# Fitting a nanobody to an ascorbate-specific EIIA protein

How does a binder cover greasy side chains when polar and charged groups lie among them? Hydrocarbon benefits from burial, but a polar group taken out of water needs a new partner. That is the problem at this site on the ascorbate-specific PTS system EIIA component from Bacillota.

Target sequence: MIEYKYIQVKDAIKDWKEAIRIGAKPLLEDNIISDNYIEQMINNVIKMGPYIVIAENIAIPHARPEDGAYKSAISILKLRDKVKFGEERQVNTIIVLASANDEKHIETLKKISNVLSDKTNYNKLINTESVAEIYNIWNHKD

Starting nanobody: EVQLVESGGGVVQPGGSLRLSCVASRISLEGYFLAWYRQTPGNQRDWLATISLLGYADYADSVKGRFTVSRDNAKNTVYLQMNSLRPEDTALYYCRDPDFDYWGQGTLVTVSS

Folding the sequences together gives this model.
């Protein structure tokens, strides 16, 4: 589901728009997504609020496959200093989701939900700065 | 094939409460975002609240503190608890899946003395 090159650890990011852009960059560089896909992820947050904040510290920016996702993958941007999404939400983990079609989109969201519903996985993800530990959460769990 | 069905609308006095339900069929709500919107005649649908796949919720300023969204995946249902209702809350209320743009048919809420 995720490759090592899609995992980034950084100190801080200016704002939530930049967090989405930086988080998406490895997927853009590998032609998984288009520039329009990034713009649509940002527009979704502007239009519908920070609904992509799915738990404390975790956001999952995404758009629809038609917006410019050519393959299915996720990227993870881990921040040592939290970034604000809206007035009251802060995250240190940005999981950018790209899905090639509607079926894969649902499958990936279900997997994210299953992985993060485990409190051990959730706590490890939000507290670790290790690329290897992040990789193992997604590839070690069923 | 996905269907969202709203219910629980009705007539209520100002200051009253109602609880709306959005029941999904043909899909499990696990892994889905759901949102509530409302519409008055001649106007666009206004976003009210969204609940994430893990139960994290956001609200429009106009309803914050008065409305609460929740989900019960075992019943395949999302709820909108509406308290301290005002005449301005009179509208047709919709639930929506923003990821796939599925809409329910709506349930009417009328707040009048």
């Amino acid at each position: 589901m995720i490759e090592y090159k899609y995992i980034q650890v950084k100190d801080a990011i200016k704002d939530w728009k930049e967090a989405i852009r930086i988080g998406a960059k490895p997927l853009l560089e590998d032609n998984i997504i288009s520039d329009n896909y990034i713009e649509q992820m940002i527009n979704n947050v502007i239009k519908m609020g920070p609904y992509i904040v799915i738990a404390e510290n975790i956001a999952i920016p995404h758009a629809r496959p038609e917006d410019g996702a050519y393959k299915s993958a996720i990227s993870i941007l881990k921040l040592r200093d939290k970034v604000k999404f809206g007035e009251e939400r802060q995250v240190n983990t940005i999981i950018v989701l790209a899905s090639a079609n509607d079926e894969k989109h649902i499958e990936t969201l279900k997997k994210i939900s299953n992985v993060l519903s485990d409190k051990t996985n959730y706590n490890k993800l939000i507290n670790t700065e290790s690329v290897a530990e992040i990789y193992n959460i997604w590839n070690h769990k069923d | 094939e996905v269907q969202l069905v709203e219910s629980g609308g009705g007539v209520v006095q100002p200051g009253g409460s109602l609880r709306l339900s959005c029941v999904a069929s043909r899909i499990s709500l696990e892994g889905y975002f759901l949102a509530w919107y409302r519409q008055t005649p001649g106007n666009q649908r206004d976003w009210l609240a969204t609940i994430s796949l893990l139960g994290y919720a956001d609200y429009a300023d106009s309803v914050k503190g008065r409305f609460t969204v929740s989900r019960d995946n075992a019943k395949n249902t999302v709820y909108l608890q509406m308290n301290s209702l005002r005449p301005e809350d009179t509208a047709l209320y919709y639930c929506r899946d923003p990821d796939f743009d599925y809409w329910g048919q709506g349930t009417l809420v009328t707040v009048s003395s």

All structures and outcomes here are computed, not measured. Numbering runs sequentially along each chain rather than by an antibody scheme, and residues belong to the binder unless identified as the target's.

## 1. E30P

Q: What does E30P do in CDR1?

A: It is predicted to be tolerated, without gain, so the starting design stays. E30 only grazes target K110, S113 and N114, suggesting little to lose, and proline makes no lasting contact. Nearby, L29 takes over target I106 while Y32 shifts to target L109.

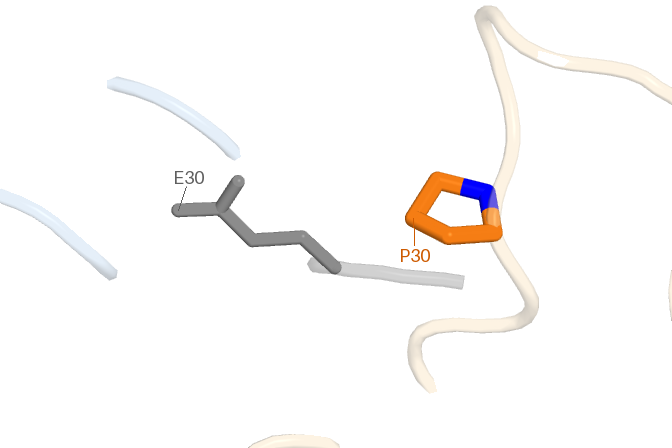
E30P, with the old binder overlaid on the new pose, the old side chain gray and the new orange; target residues, blue in close-ups, are too distant to draw. The close-ups each come from a single predicted structure, whose polar contacts are dashed; the discussion ignores those that don't recur across predictions.

## 2. S52Y

Q: How does CDR2 take S52Y?

A: The candidate is far less likely to bind, by the model. S52 sits against target I54 and hydrogen-bonds to its backbone. With tyrosine, no reliable binding arrangement emerges, probably because the ring cannot fit where serine does.

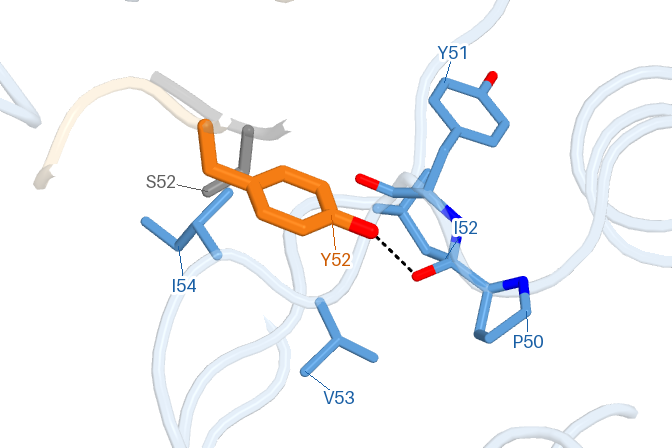
S52Y beside target P50, Y51, I52, V53 and I54.

## 3. L53I

Q: Does moving a methyl branch in CDR2, with L53I, matter?

A: It is predicted to be advantageous and is carried forward. Isoleucine keeps leucine's contacts with target I54 and S113 and adds target L109, perhaps fitting this hydrophobic patch more closely. Elsewhere, E30 meets target K110, and D99 gains a hydrogen bond to target Y51 while losing its packing against target H105.

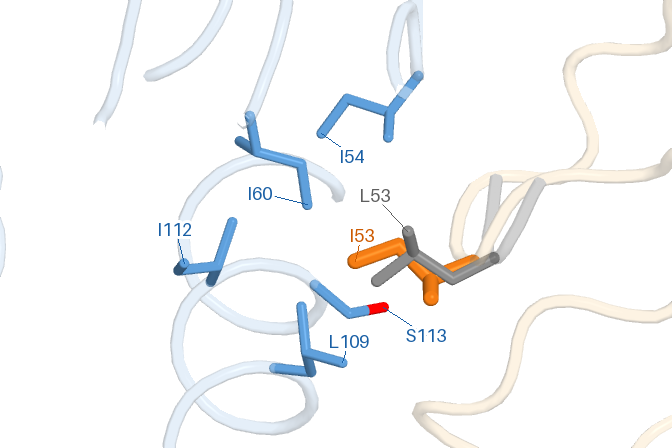
L53I among target I54, I60, L109, I112 and S113.

## 4. G31S+F33Y+L54I

Q: What follows from G31S+F33Y+L54I, across CDR1 and CDR2?

A: The modelled interaction gets weaker, and the mutations are dropped. Positions 31 and 54 keep their neighbours, but Y33 loses phenylalanine's contacts with target I60 and L109. A hydroxyl may suit that greasy surface poorly, although other contacts also shift and no mutation is isolated.

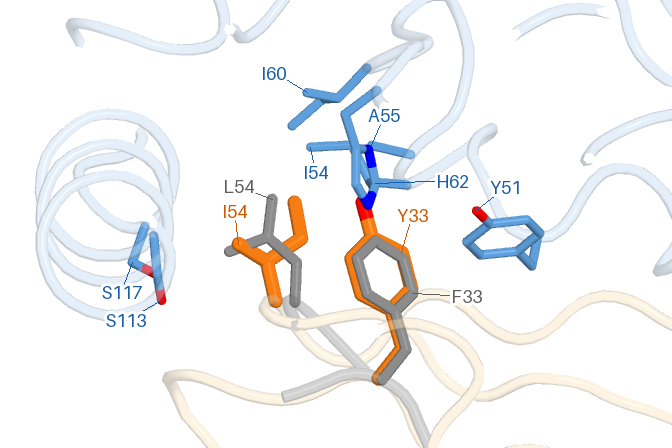
F33Y+L54I with target Y51, I54, I60, H62 and S113.

## 5. D58R

Q: What happens when D58R reverses a charge in CDR2?

A: The candidate is predicted to bind better and becomes the best design so far. D58 forms a salt bridge with target R89. Arginine instead lies against target G49, P50 and R89 and hydrogen-bonds to the backbone of target M48. Its reach apparently outweighs the lost bridge, the adjacent positive charges and Y56's lost hydrogen bond to target R89.

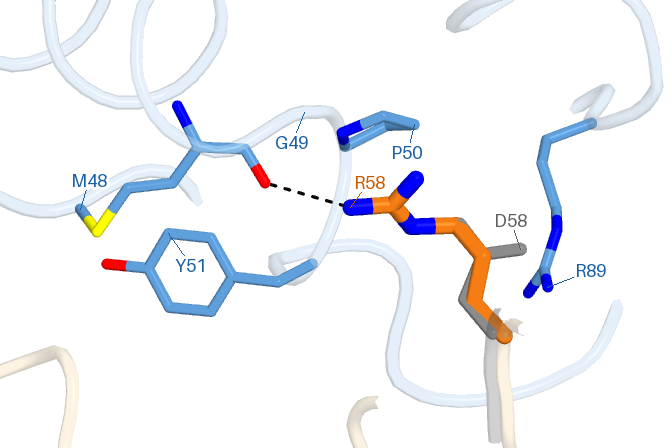
D58R with target M48, G49, P50, Y51 and R89.

## 6. Y56S

Q: How does Y56S, exchanging one hydroxyl-bearing residue for another, fare in CDR2?

A: It is predicted to be damaging. Tyrosine spreads across target V53, I54, A55, E56 and R89, whereas serine offers only a hydrogen bond to the backbone of target I54. That seems a poor substitute for the ring's broad coverage, and Y56 stays.

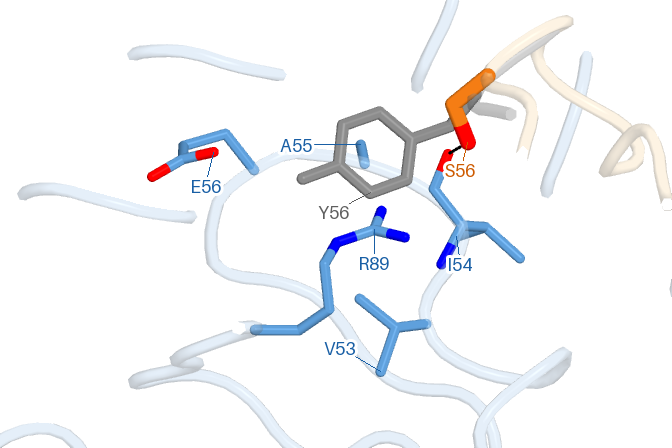
Y56S beside target V53, I54, A55, E56 and R89.

## 7. R96G

Q: What is the effect of R96G in CDR3?

A: Predicted binding becomes much worse. R96 merely brushes target M48, and glycine has no stable partner, so direct contacts do not explain the size of the loss. A57 loses its backbone hydrogen bond to target R89 and R58 leaves target P50, suggesting that R96 helps maintain the binder's shape.

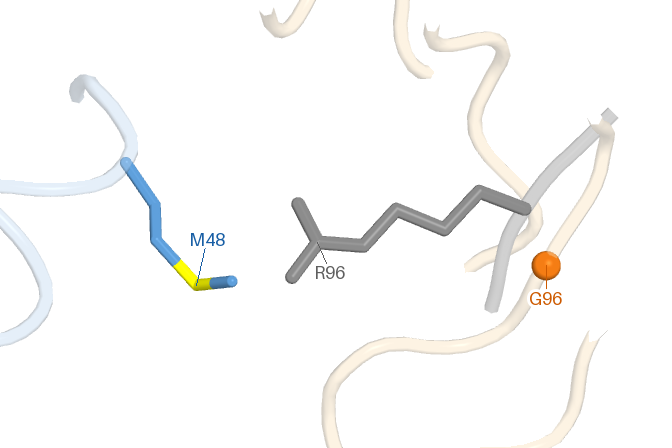
R96G near target M48.

## 8. Y32R+Y56R+D99G

Q: What if Y32R+Y56R+D99G alters every CDR together?

A: By the model, binding is far less likely, and no dependable complex forms. The mutations remove Y32 from target I106, Y56 from the target stretch around A55, and D99 from its hydrogen bonds with target Y51, H62 and H105. Their separate effects cannot be read from this candidate.

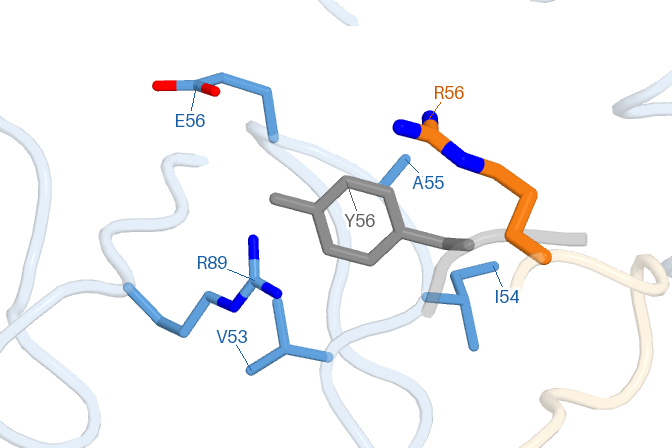
Y56R with target V53, I54, A55, E56 and R89.

## 9. Y32K+L54P+A57G

Q: Where does Y32K+L54P+A57G, in CDR1 and CDR2, lead?

A: The combination is predicted to be severely damaging, leaving the binder's placement uncertain. Beforehand, Y32 touches target I106, L54 meets target I54, S113 and L116, and A57's backbone hydrogen-bonds to target R89. Proline restricts a backbone and glycine loosens it, so CDR2 may deform, but the cause is unresolved.

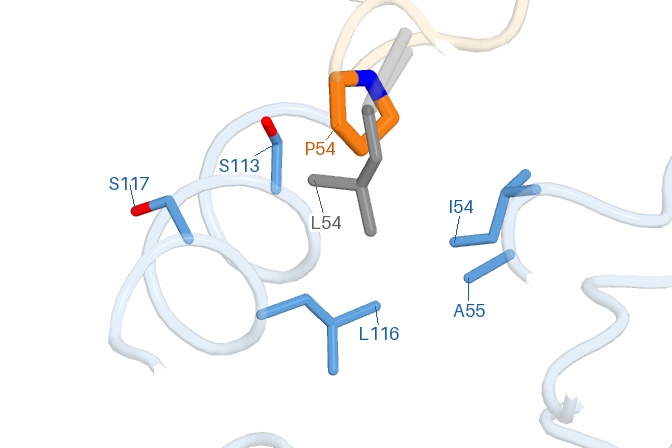
L54P with target I54, A55, S113, L116 and S117.

## 10. S52K

Q: How does flexible lysine fare in CDR2, as S52K?

A: The candidate is predicted to bind far worse and finds no convincing position. Lysine, like tyrosine, is much larger than the serine that hydrogen-bonds to the backbone of target I54. Both results suggest a tight space suited to a small polar group.

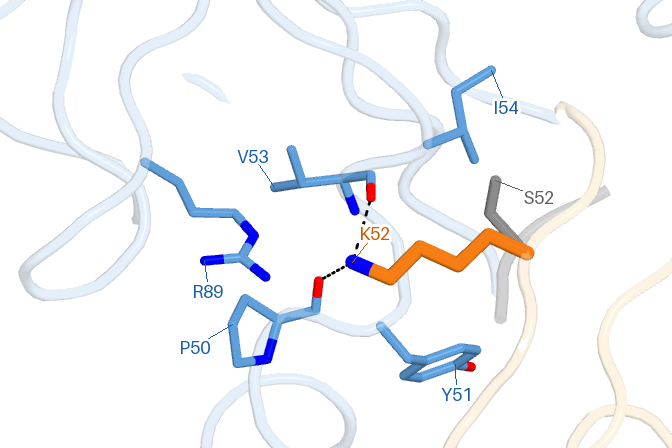
S52K beside target P50, Y51, V53, I54 and R89.

## 11. L54A

Q: What does L54A do in the same loop?

A: The modelled interaction gets much weaker, with no trustworthy docking arrangement. Leucine spans target I54, S113 and L116, which alanine's methyl group is presumably too short to do. As a lone mutation, this argues for hydrophobic bulk here.

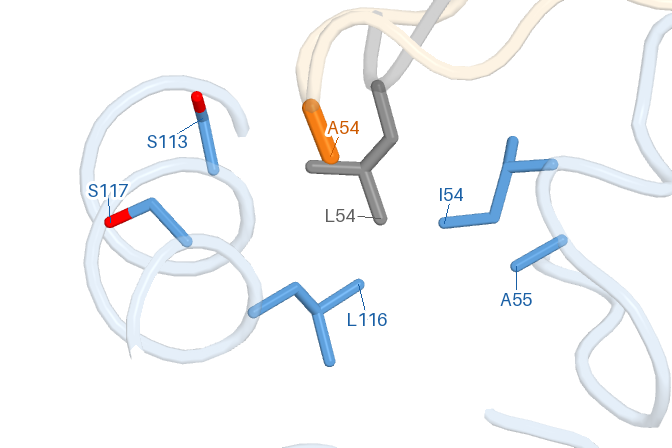
L54A facing target I54, A55, S113, L116 and S117.

## 12. F100G

Q: How does CDR3 respond to F100G?

A: The candidate is less likely to bind, by the model. Phenylalanine rests against target D102, H105 and I106, while glycine only skims target R64. F33, I53 and L54 also lose contacts, so the ring may help seat the wider interface.

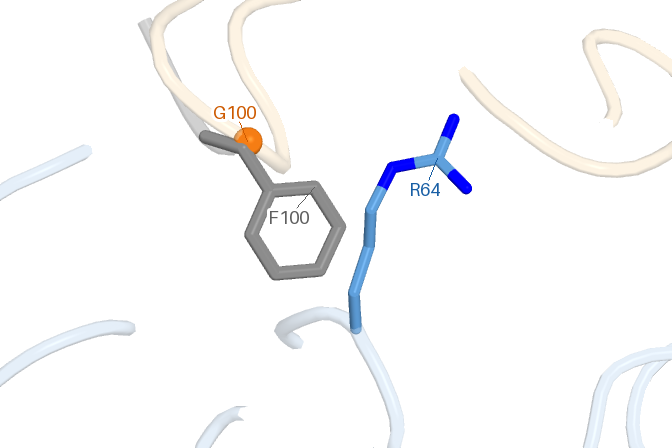
F100G near target R64, with the old binder overlaid on the new pose.

## 13. Y32R

Q: What does Y32R do on its own in CDR1?

A: It is predicted to be advantageous and joins L53I+D58R in the best design so far. Arginine touches target I106, as tyrosine does, while F33 and I53 leave target L109 and R58 leaves target R89. These contacts do not explain the gain. The result does show why candidate 8 cannot condemn each of its mutations.

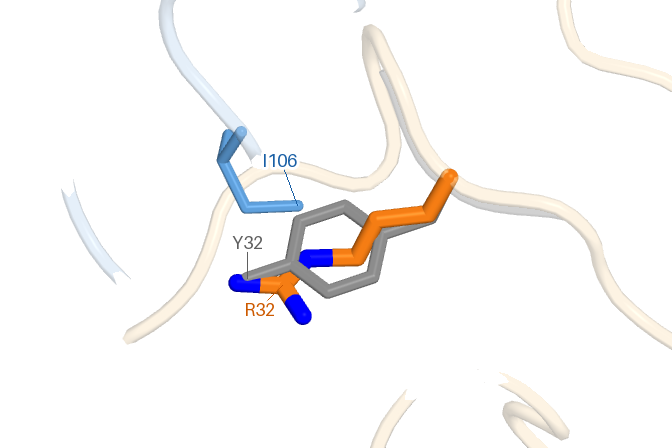
Y32R beside target I106.

## 14. E30D

Q: Does shortening a CDR1 acid, with E30D, make a difference?

A: Predicted binding is essentially unchanged, so E30 stays. Either acid lies against target K110, and, as with proline, the position seems undemanding.

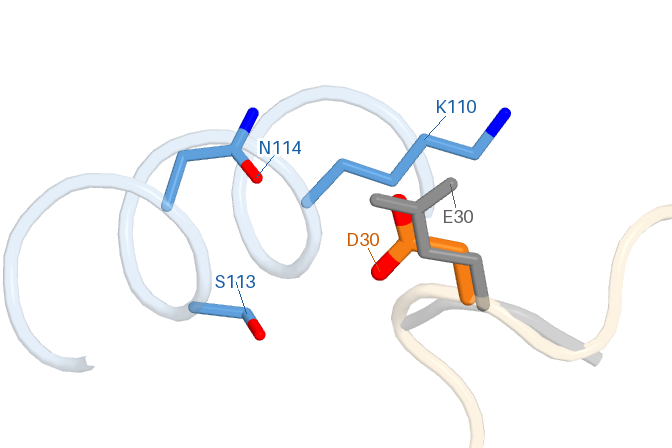
E30D with target K110, S113 and N114.

## 15. R32Y+R58V+D99L

Q: What comes of R32Y+R58V+D99L, one mutation in each CDR?

A: The candidate is predicted to bind far worse. Position 32 keeps target I106, and position 58 trades target P50 for target R89. L99 touches target H62, A63 and R64 but cannot make aspartate's hydrogen bonds to target Y51, H62 and H105. Losing those bonds plausibly hurts, although both previously favored arginines also disappear.

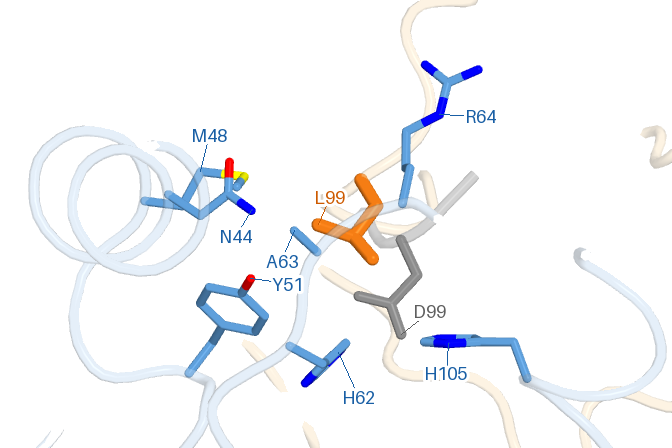
D99L among target Y51, H62, A63, R64 and H105.

## 16. S28T+L34M+P98L

Q: How does S28T+L34M+P98L play out across CDR1 and CDR3?

A: The modelled interaction gets stronger, and all are carried forward. T28 hydrogen-bonds to target K110, which serine hardly reaches. L98 keeps proline's contact with target Y51 and adds target M48, a natural hydrophobic partner. Position 34 has no persistent contact either way. Elsewhere, F33 regains target L109, D61 no longer lies near the like-charged target E88, and D99 loses its hydrogen bond to target Y51. No single mutation can take the credit.

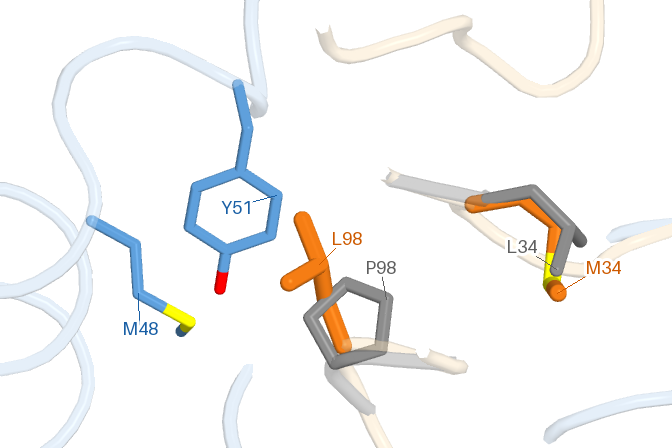
L34M+P98L with target M48 and Y51.

## 17. T28S+E30A+I53L

Q: What results from T28S+E30A+I53L in CDR1 and CDR2?

A: The set is predicted to be tolerated, with no advantage, so the best design so far stands. S28 loses threonine's hydrogen bond to target K110, while A30 still touches that lysine. L53 keeps target I54 and S113 and adds target L109. Reaching that residue is therefore not unique to isoleucine, whose earlier advantage may depend on context.

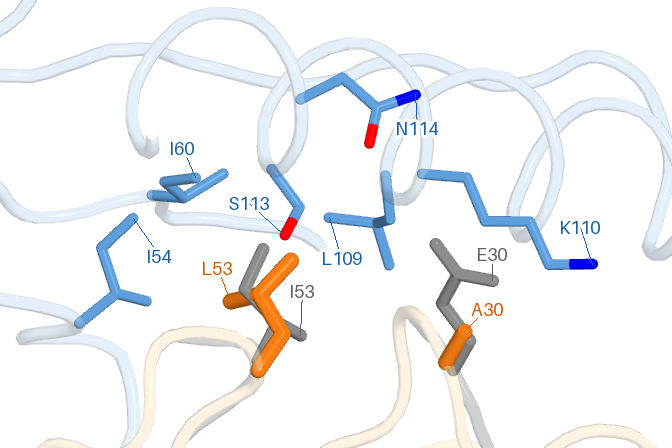
E30A+I53L with target I54, L109, K110, S113 and N114.

## What this target wants

The best design overall carries S28T+Y32R+L34M+L53I+D58R+P98L. It is predicted to bind far better than the start, and its interface is modelled with confidence.

Final sequence: EVQLVESGGGVVQPGGSLRLSCVASRITLEGRFMAWYRQTPGNQRDWLATISILGYARYADSVKGRFTVSRDNAKNTVYLQMNSLRPEDTALYYCRDLDFDYWGQGTLVTVSS

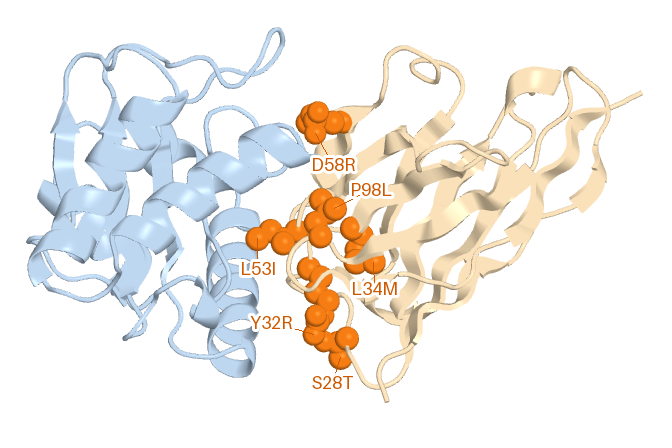
The whole final complex, with the target pale blue, the binder pale orange and side chains that differ from the start as orange spheres.

The predictions favor a CDR2 fitted closely around target I54: small, hydrogen-bonding S52, a branched hydrophobic residue at 53, leucine's bulk at 54 and a broad ring at 56. At 58 they prefer arginine, lying along target G49 and P50, to a salt-bridging aspartate.

In CDR3, they favor keeping R96 and the F100 ring against target H105 and I106. They also support hydrophobic L98 beside target M48 and Y51, D99 as a polar partner for target H62 and H105, and nonpolar F33 in CDR1, though that evidence comes only from combined mutations. Arginine is preferred to tyrosine at 32, while position 30 accepts varied side chains.

For predicted binding, the changes to avoid are enlarging S52, trimming L54, Y56 or F100, and removing R96 merely because it makes so little contact.